# Fitting an antibody to a RelE/ParE family toxin

The target is a RelE/ParE family toxin from a type II toxin-antitoxin system of Hyphomicrobiales bacteria. The antibody site follows one face of a helix, where charged and hydrophobic side chains mix, and extends to the N-terminal strand and nearby loops.

Target sequence: MKIEFTRAAIRDLQSLRQHIGGNDPMAARRVGERILQAVDIVRKNPGIGRLIDRDNVREWSIPGLPYVIPYRASKDQLEILRVFHVRRRRPDHWL

Starting antibody Fv, heavy and light variable domains: VH: EVQLVQSGAEVKKPGASVKVSCKASGFTITDFYMHWVRQRPGQGLEWIGWIFAGIGKTMFDPKFQGKARITVDASISTAYLELSRLRSDDTAVYYCSRFFLDYWGQGTLVTVSS VL: AVVMTQTPLSLPVTLGQPASISCKSSQSLSSSSTLSFLNWFQQRPGQSPKRLIYLASYRDSGVPDRFSGSGSGTDFTLKISRVEAEDLGVYYCWQNYTDPSTFGQGTKLEIK

Predicted structure:
């Protein structure tokens, strides 16, 4: 299964890395590792996330971290839509 | 601090069963893959299987299908490997590990001899 | 299952010199241009394995920067820029791209 990150997901990762890394670079590295590993869990188990709405979007909560990964999976592709903090507002529609 | 502490060495006769434990600390065991890996004397590493207890799913290398069982008791943060119908070529060190094999137990020697 | 082939199986070295270990997979381990599910482990004599490199090129915490991983697709390399005595032991590649996950045969790093 191919993994594609949306531009919004890439911006989320960059923003998260800067926010955490400003005071604790080692924490930013650990969180980044955990996010990449969480993407692998979803790749191998695309039904693991909670179906959260229309457009076949699921959401996986990263264990032990306050982050969630909204994603869409097909037979041959996994699309990582965002990397949100759990208190962040979701969009009304996905690209 | 993540730690994986395994049960002590076992000596078994052919045809017996063995159950090796792996007690986890420093993380929630149901949030991660737990793996078992075998190393026979003088040999390389062989992956046995994983459990992801949070979703109740297991996976095995085909050579261990029906031979190995992997379980988790979340109340005591412990993973188990059970091997049945032991043969002499099951003599090995058995390791537990988690996730992408980032932390390893100390290994448990299982010796199968008549 | 994915077959992982390491070369060489035995690598005699002189301390202070570089070392390079190859790992080839029977199918691509790359899910994207930046994600390859290939990992490297070190096992010192009498010890449990220890992860060195994950996702082909990311050094694990506490791993000296003389270790580096590279490669994509089916061809991967672990390099040690300057071998030290503590580096002696057996090195394994491991793929976690598809189940069953599989190890290479191991490469024994030993003094000439």
């Amino acid at each position: 299964m191919k993994i594609e990150f949306t531009r919004a997901a890439i911006r989320d990762l960059q923003s998260l890395r800067q926010h955490i890394g400003g005071n604790d670079p080692m924490a930013a590295r650990r969180v980044g590792e955990r996010i990449l590993q969480a993407v692998d869990i979803v790749r191998k188990n695309p039904g693991i996330g909670r179906l959260i709405d229309r457009d076949n979007v699921r959401e996986w909560s990263i264990p032990g971290l306050p982050y969630v990964i909204p994603y869409r999976a097909s037979k041959d592709q996994l699309e990582i839509l965002r990397v949100f903090h759990v208190r962040r507002r979701r969009p009304d529609h996905w690209l | 601090e993540v730690q994986l502490v395994q049960s002590g060495a076992e000596v078994k006769k052919p045809g017996a069963s063995v159950k090796v434990s792996c007690k986890a600390s420093g993380f929630t065991i149901t949030d991660f893959y737990m793996h078992w890996v075998r190393q026979r004397p003088g040999q390389g590493l062989e992956w046995i299987g994983w459990i992801f207890a949070g979703i109740g799913k297991t996976m095995f290398d085909p050579k261990f299908q029906g031979k190995a069982r992997i379980t988790v008791d979340a109340s005591i943060s412990t993973a188990y490997l059970e091997l049945s119908r032991l043969r002499s070529d099951d003599t090995a060190v058995y390791y537990c590990s988690r996730f992408f094999l980032d932390y390893w137990g100390q290994g448990t020697l299982v010796t199968v001899s008549s | 299952a994915v077959v992982m082939t390491q070369t060489p199986l035995s690598l005699p070295v002189t301390l202070g010199q570089p070392a390079s270990i190859s790992c080839k997979s029977s199918q691509s381990l790359s899910s994207s241009s930046t994600l390859s599910f290939l990992n490297w482990f070190q096992q010192r004599p009498g010890q449990s394995p220890k992860r060195l490199i994950y996702l082909a090129s990311y050094r694990d915490s506490g791993v000296p920067d003389r270790f580096s991983g590279s490669g994509s697709g089916t061809d991967f390399t672990l390099k040690i820029s300057r071998v030290e005595a503590e580096d002696l032991g057996v090195y394994y590649c491991w793929q976690n791209y598809t189940d069953p996950s599989t190890f290479g045969q191991g490469t024994k790093l030993e003094i000439k």

All structures and outcomes here are computed predictions, and none comes from an experiment. Numbering is sequential along each chain and follows no antibody scheme. Antibody residues are marked heavy or light, and each trial is compared with the parent, the best design so far.

## Polar contacts along the helix

The first trial, light D99N, ranks far worse than the parent. The CDR-L3 aspartate only grazes target K44, yet with asparagine the antibody has no reliable placement. Lost attraction to the lysine may contribute, but so faint a contact does not explain so large a drop.

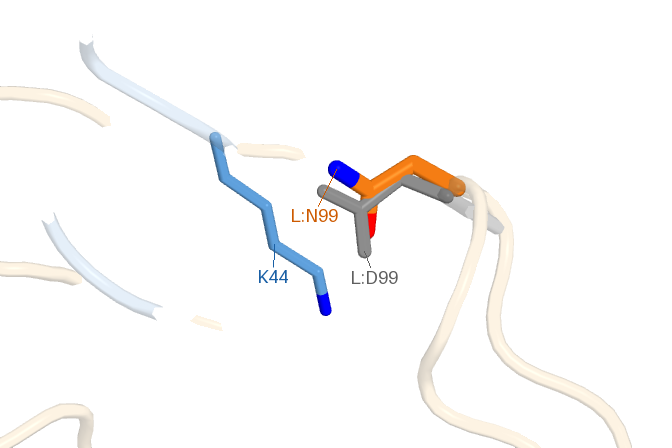
Light D99N overlaid on the parent's pose near target K44, with the old side chain gray, the new one orange and the target's residues blue. Only one of the repeated predictions is pictured each time, with dashes for its possible hydrogen bonds; only those that persist from model to model count as bonds in the text.

Light Y54N scores below the parent. This framework tyrosine rests against target E33, and the asparagine variant cannot be positioned with confidence. The shorter amide probably cannot replace the ring's broad packing surface.

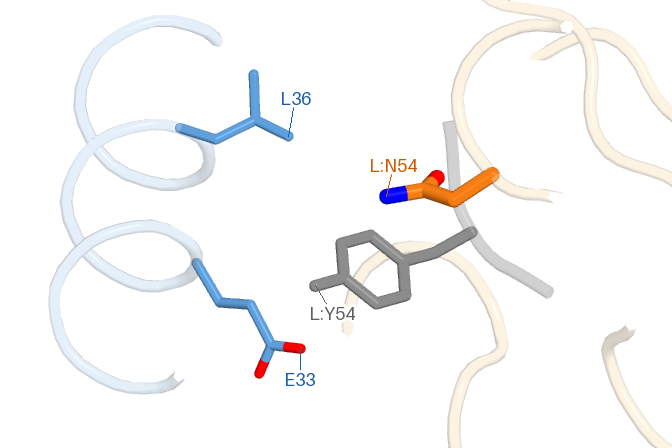
Light Y54N with target E33 and L36.

With heavy Y33L/light Y54K, computed binding goes down sharply. In the parent, heavy Y33 hydrogen-bonds to target N45, which a leucine side chain cannot do. Lysine could in principle pair with target E33, but no dependable pose emerges, and the cost cannot be divided between the two mutations.

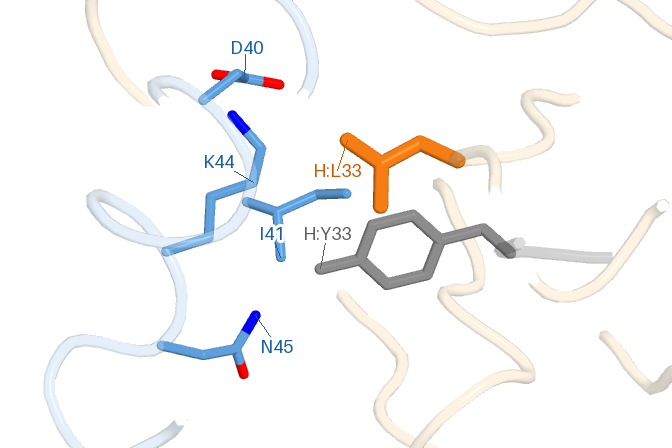
Heavy Y33L with target D40, I41, K44 and N45.

## The N-terminal strand and the isoleucine patch

Light S31D is predicted to destabilize the complex greatly. The CDR-L1 serine hydrogen-bonds to the backbone of target M1, lies against target I3 and pairs with it backbone to backbone. The variant's placement is uncertain, perhaps because a carboxylate is costly to strip of water beside a hydrophobic side chain and backbone carbonyls.

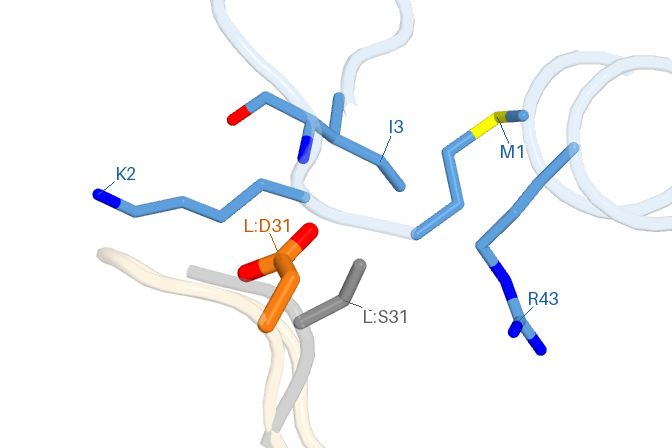
Light S31D overlaid on the parent's pose, with target M1, K2, I3 and R43.

Heavy F52R/F99M scores far below the parent. Heavy F52 covers target I41 and I48, while heavy F99 meets target Q37 and I41. Exchanging both rings for flexible chains, one of them charged, leaves no convincing pose. Poorer cover of this hydrophobic patch is a plausible cause, though either mutation could be responsible.

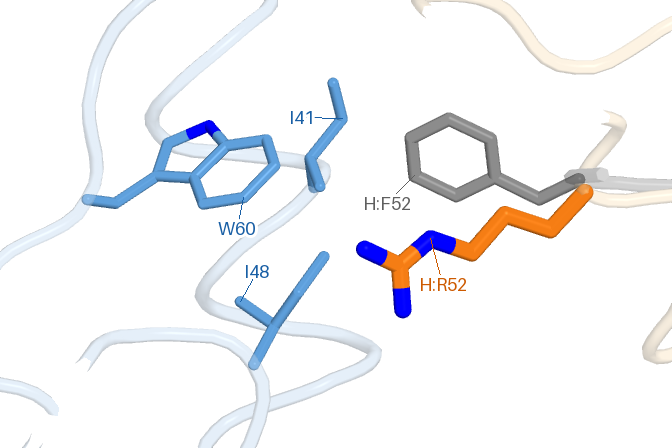
Heavy F52R overlaid on the parent's pose, with target I41, I48 and W60.

## Heavy loops at the middle of the helix

Heavy F32Y ranks far better and replaces the starting design as the parent. Both rings lie against target R34, so the contact changes occur elsewhere. Heavy D31 leaves target P63, packs and forms a salt bridge with target R34, and gains a backbone hydrogen bond to target Q37. Meanwhile heavy Y33 loses its bond to target N45, and light F37 loses contact with target D40.

The added hydroxyl seems to favor a different seating of CDR-H1. A mutation can thus matter through its neighbors even when its own partner stays the same.

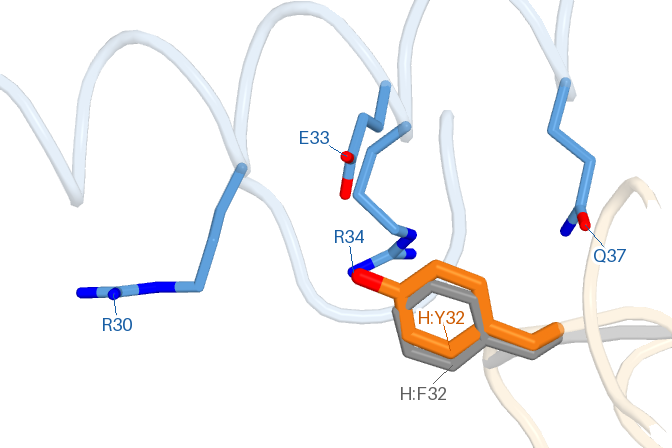
Heavy F32Y with target R30, E33, R34 and Q37, the earlier antibody overlaid on the new pose.

The modelled interface deteriorates badly with heavy Y33F. In this parent, the tyrosine spans target Q37, D40 and I41, bonding to Q37 through its backbone and to D40 through its side chain. Phenylalanine lacks only the hydroxyl, yet gives no trustworthy pose, which suggests that the bond to target D40 is an anchor.

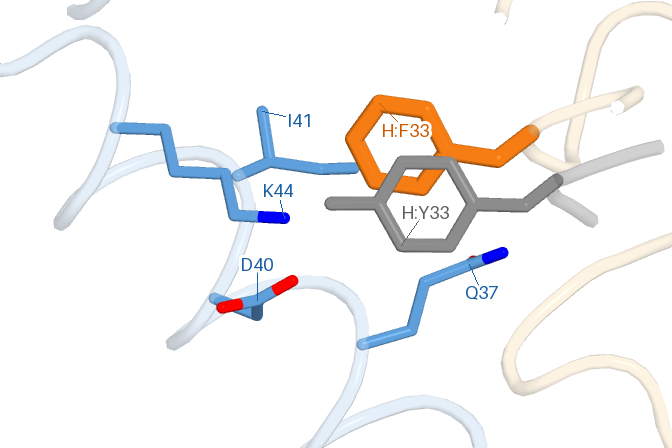
Heavy Y33F with target Q37, D40, I41 and K44.

Heavy F100D ranks far worse than the parent. The CDR-H3 ring sits against target L36 and D40, and the variant has no well-defined placement. Aspartate probably costs twice, removing hydrophobic cover from the leucine and bringing two negative charges together.

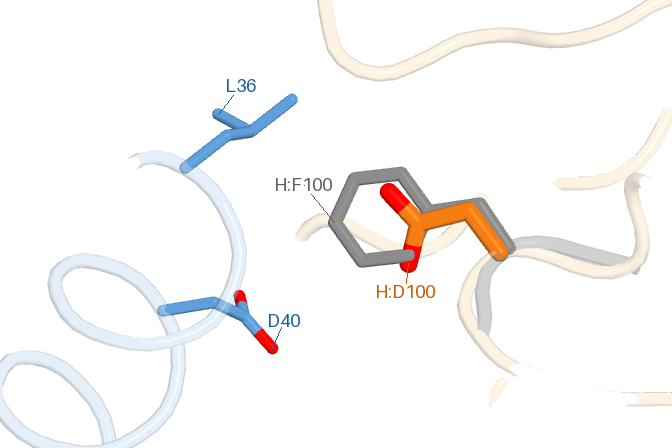
Heavy F100D overlaid on the parent's pose, with target L36 and D40.

## Light loops at the target's N-terminus

Computed binding falls steeply with light Y97E. Glutamate keeps the backbone hydrogen bond to target R43, but loses the tyrosine's packing there and its bond to the backbone of target M1. Other antibody residues also lose packing against target D40, K44 and N45. No salt bridge appears, so an opposite charge near an arginine does not guarantee a pair.

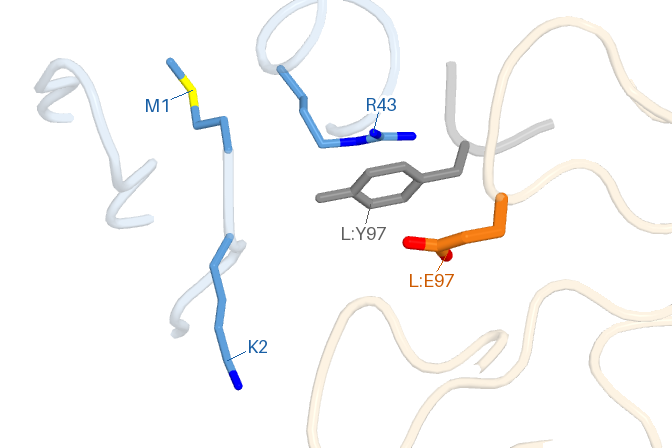
Light Y97E with target M1, K2 and R43.

Light S31R scores far below the parent. The serine touches target I3, whereas arginine lies against target M1 instead. As with aspartate, a larger, charged side chain appears ill suited to this close approach to the strand.

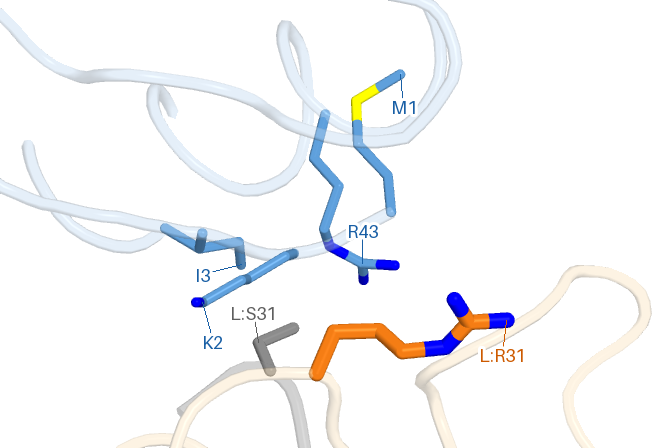
Light S31R with target M1, K2, I3 and R43.

Light Y97W ranks worse. Tryptophan preserves both interactions with target R43 and adds packing against target M1 and I3, but the hydrogen bond to the M1 backbone disappears. The extra surface apparently does not repay the loss of a well-placed hydroxyl.

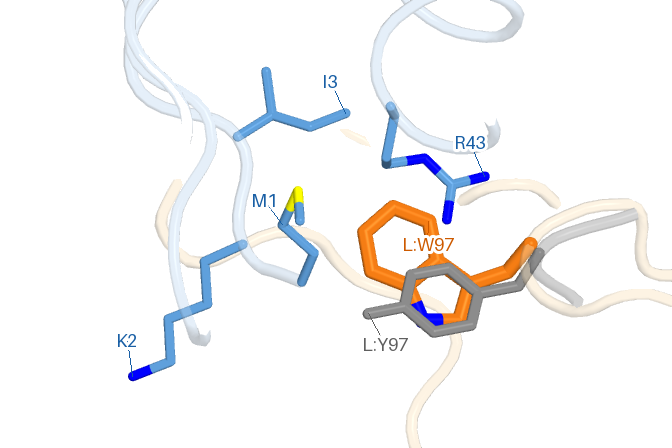
Light Y97W with target M1, K2, I3 and R43.

With heavy F52Y/light S31A, the modelled interface improves, and both mutations pass into the parent. Heavy Y52 keeps the ring's contact with target I41. Light A31 stays against target I3 and recovers the backbone pairing seen at the start, while light S30 gains a backbone hydrogen bond to target K2.

Elsewhere, heavy D31 trades its packing and salt bridge with target R34 for contact with target P63, heavy F100 reaches target Q37, and light F37 leaves target I3. Alanine may help CDR-L1 lie along the strand, but neither mutation is tested alone.

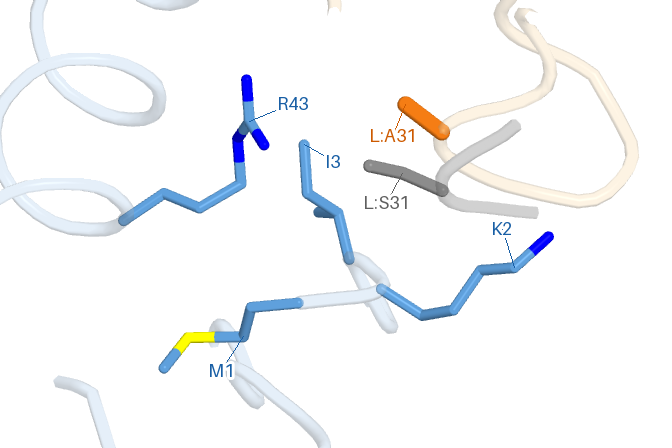
Light S31A with target M1, K2, I3 and R43.

## CDR-H2, CDR-L3 and their neighbors

Heavy I55V/F99P is predicted to destabilize the complex severely. Heavy I55 contacts target I48 and W60, whereas the shorter valine only skims N45 and I48. Heavy F99 spans target E33, R34 and Q37, of which proline retains only Q37. Other contacts go too, including the bond from light S30 to target K2. Reduced packing and proline's constraint on CDR-H3 could both contribute.

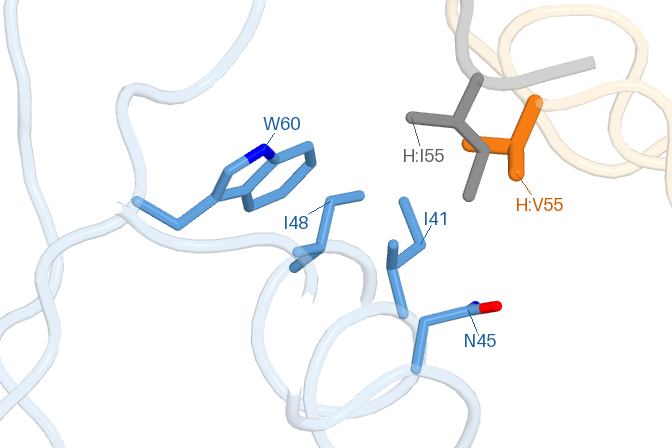
Heavy I55V with target I41, N45, I48 and W60.

Computed binding goes down with light A31Y/D99S. The tyrosine reaches target L36 as well as I3, but CDR-L1 loses its backbone bonds to target I3 and K2. Light D99 forms a salt bridge with target K44 in this parent, and serine hardly reaches that lysine, although light N96 gains a backbone bond to it. Either loss could account for the decline.

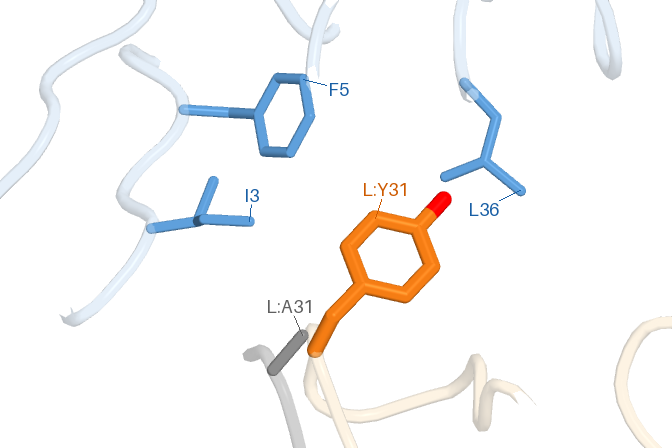
Light A31Y with target I3, F5 and L36.

Heavy T58P/light P100V scores above the parent and is carried forward. Neither position holds a lasting contact with the target, before or after. Heavy D31 nevertheless regains its packing and salt bridge with target R34, and heavy Y33 adds a hydrogen bond to the backbone of target I41. Heavy D31, I55 and F100 release target P63, W60 and Q37, respectively. Adding one proline and removing another may adjust the loops' shapes, though the contacts do not establish how.

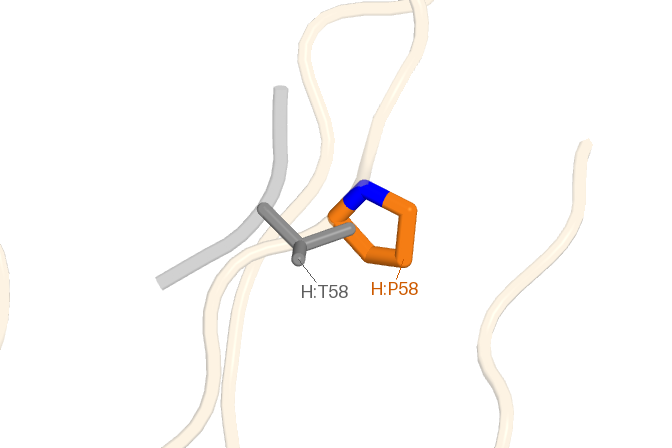
Heavy T58P, with no target residue near enough to draw.

Heavy Y52Q/light D99G ranks about level with the parent, which is retained. Glutamine only brushes target Q37 and I41, where tyrosine packs against I41, and glycine is as marginal at target K44 as aspartate now is. Heavy I55 regains target W60, while heavy Y33 loses its bond to target I41. Unless the mutations offset each other, neither the ring nor the charge is essential in this parent.

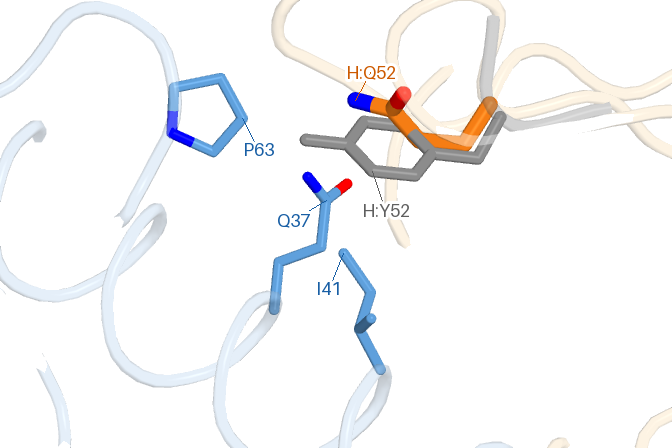
Heavy Y52Q with target Q37, I41 and P63.

## The whole interface

The best design carries heavy F32Y/F52Y/T58P and light S31A/P100V. It ranks far better than the start, and its interface is predicted with confidence.

Final sequence: VH: EVQLVQSGAEVKKPGASVKVSCKASGFTITDYYMHWVRQRPGQGLEWIGWIYAGIGKPMFDPKFQGKARITVDASISTAYLELSRLRSDDTAVYYCSRFFLDYWGQGTLVTVSS VL: AVVMTQTPLSLPVTLGQPASISCKSSQSLSASSTLSFLNWFQQRPGQSPKRLIYLASYRDSGVPDRFSGSGSGTDFTLKISRVEAEDLGVYYCWQNYTDVSTFGQGTKLEIK

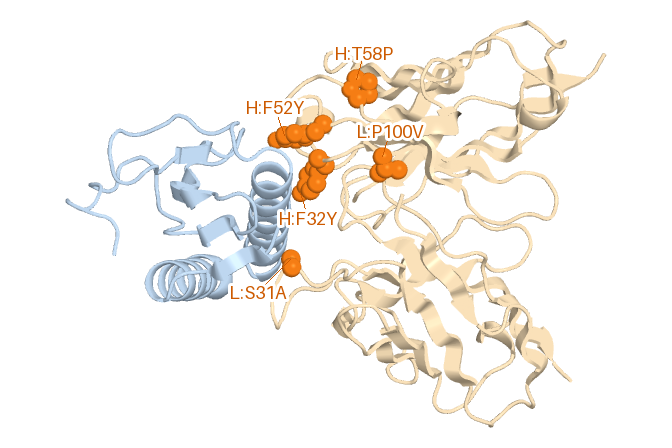
The final complex, with the target pale blue, the antibody pale orange and the side chains that differ from the start as orange spheres.

Along the target's helix, the predictions favor aromatic side chains with well-placed polar groups. Tyrosine is strongly preferred to phenylalanine at heavy 32, against target R34, and at heavy 33, where it bonds to target D40. Heavy D31 supplies an acid for target R34, and heavy F100 covers target L36 and D40. Heavy F99 and I55 extend the packing to target E33, Q37 and I48, though the evidence for them comes only from paired mutations.

At the N-terminal strand, the predictions favor a small residue at light 31, alanine or serine, that allows backbone pairing with target I3. Tyrosine at light 97 links target M1 and R43. Heavy 52 and light 99 look more dependent on context, and positions without direct contact can also raise computed binding.

The changes to avoid are charge or bulk at light 31, acids at heavy 100 or light 97, loss of the hydroxyl at heavy 33 or light 97, and a small amide in place of light Y54. Although the site is rich in charges, every trial that introduces a charged side chain lowers predicted binding, so the models favor keeping the rings and the hydrogen bonds around them.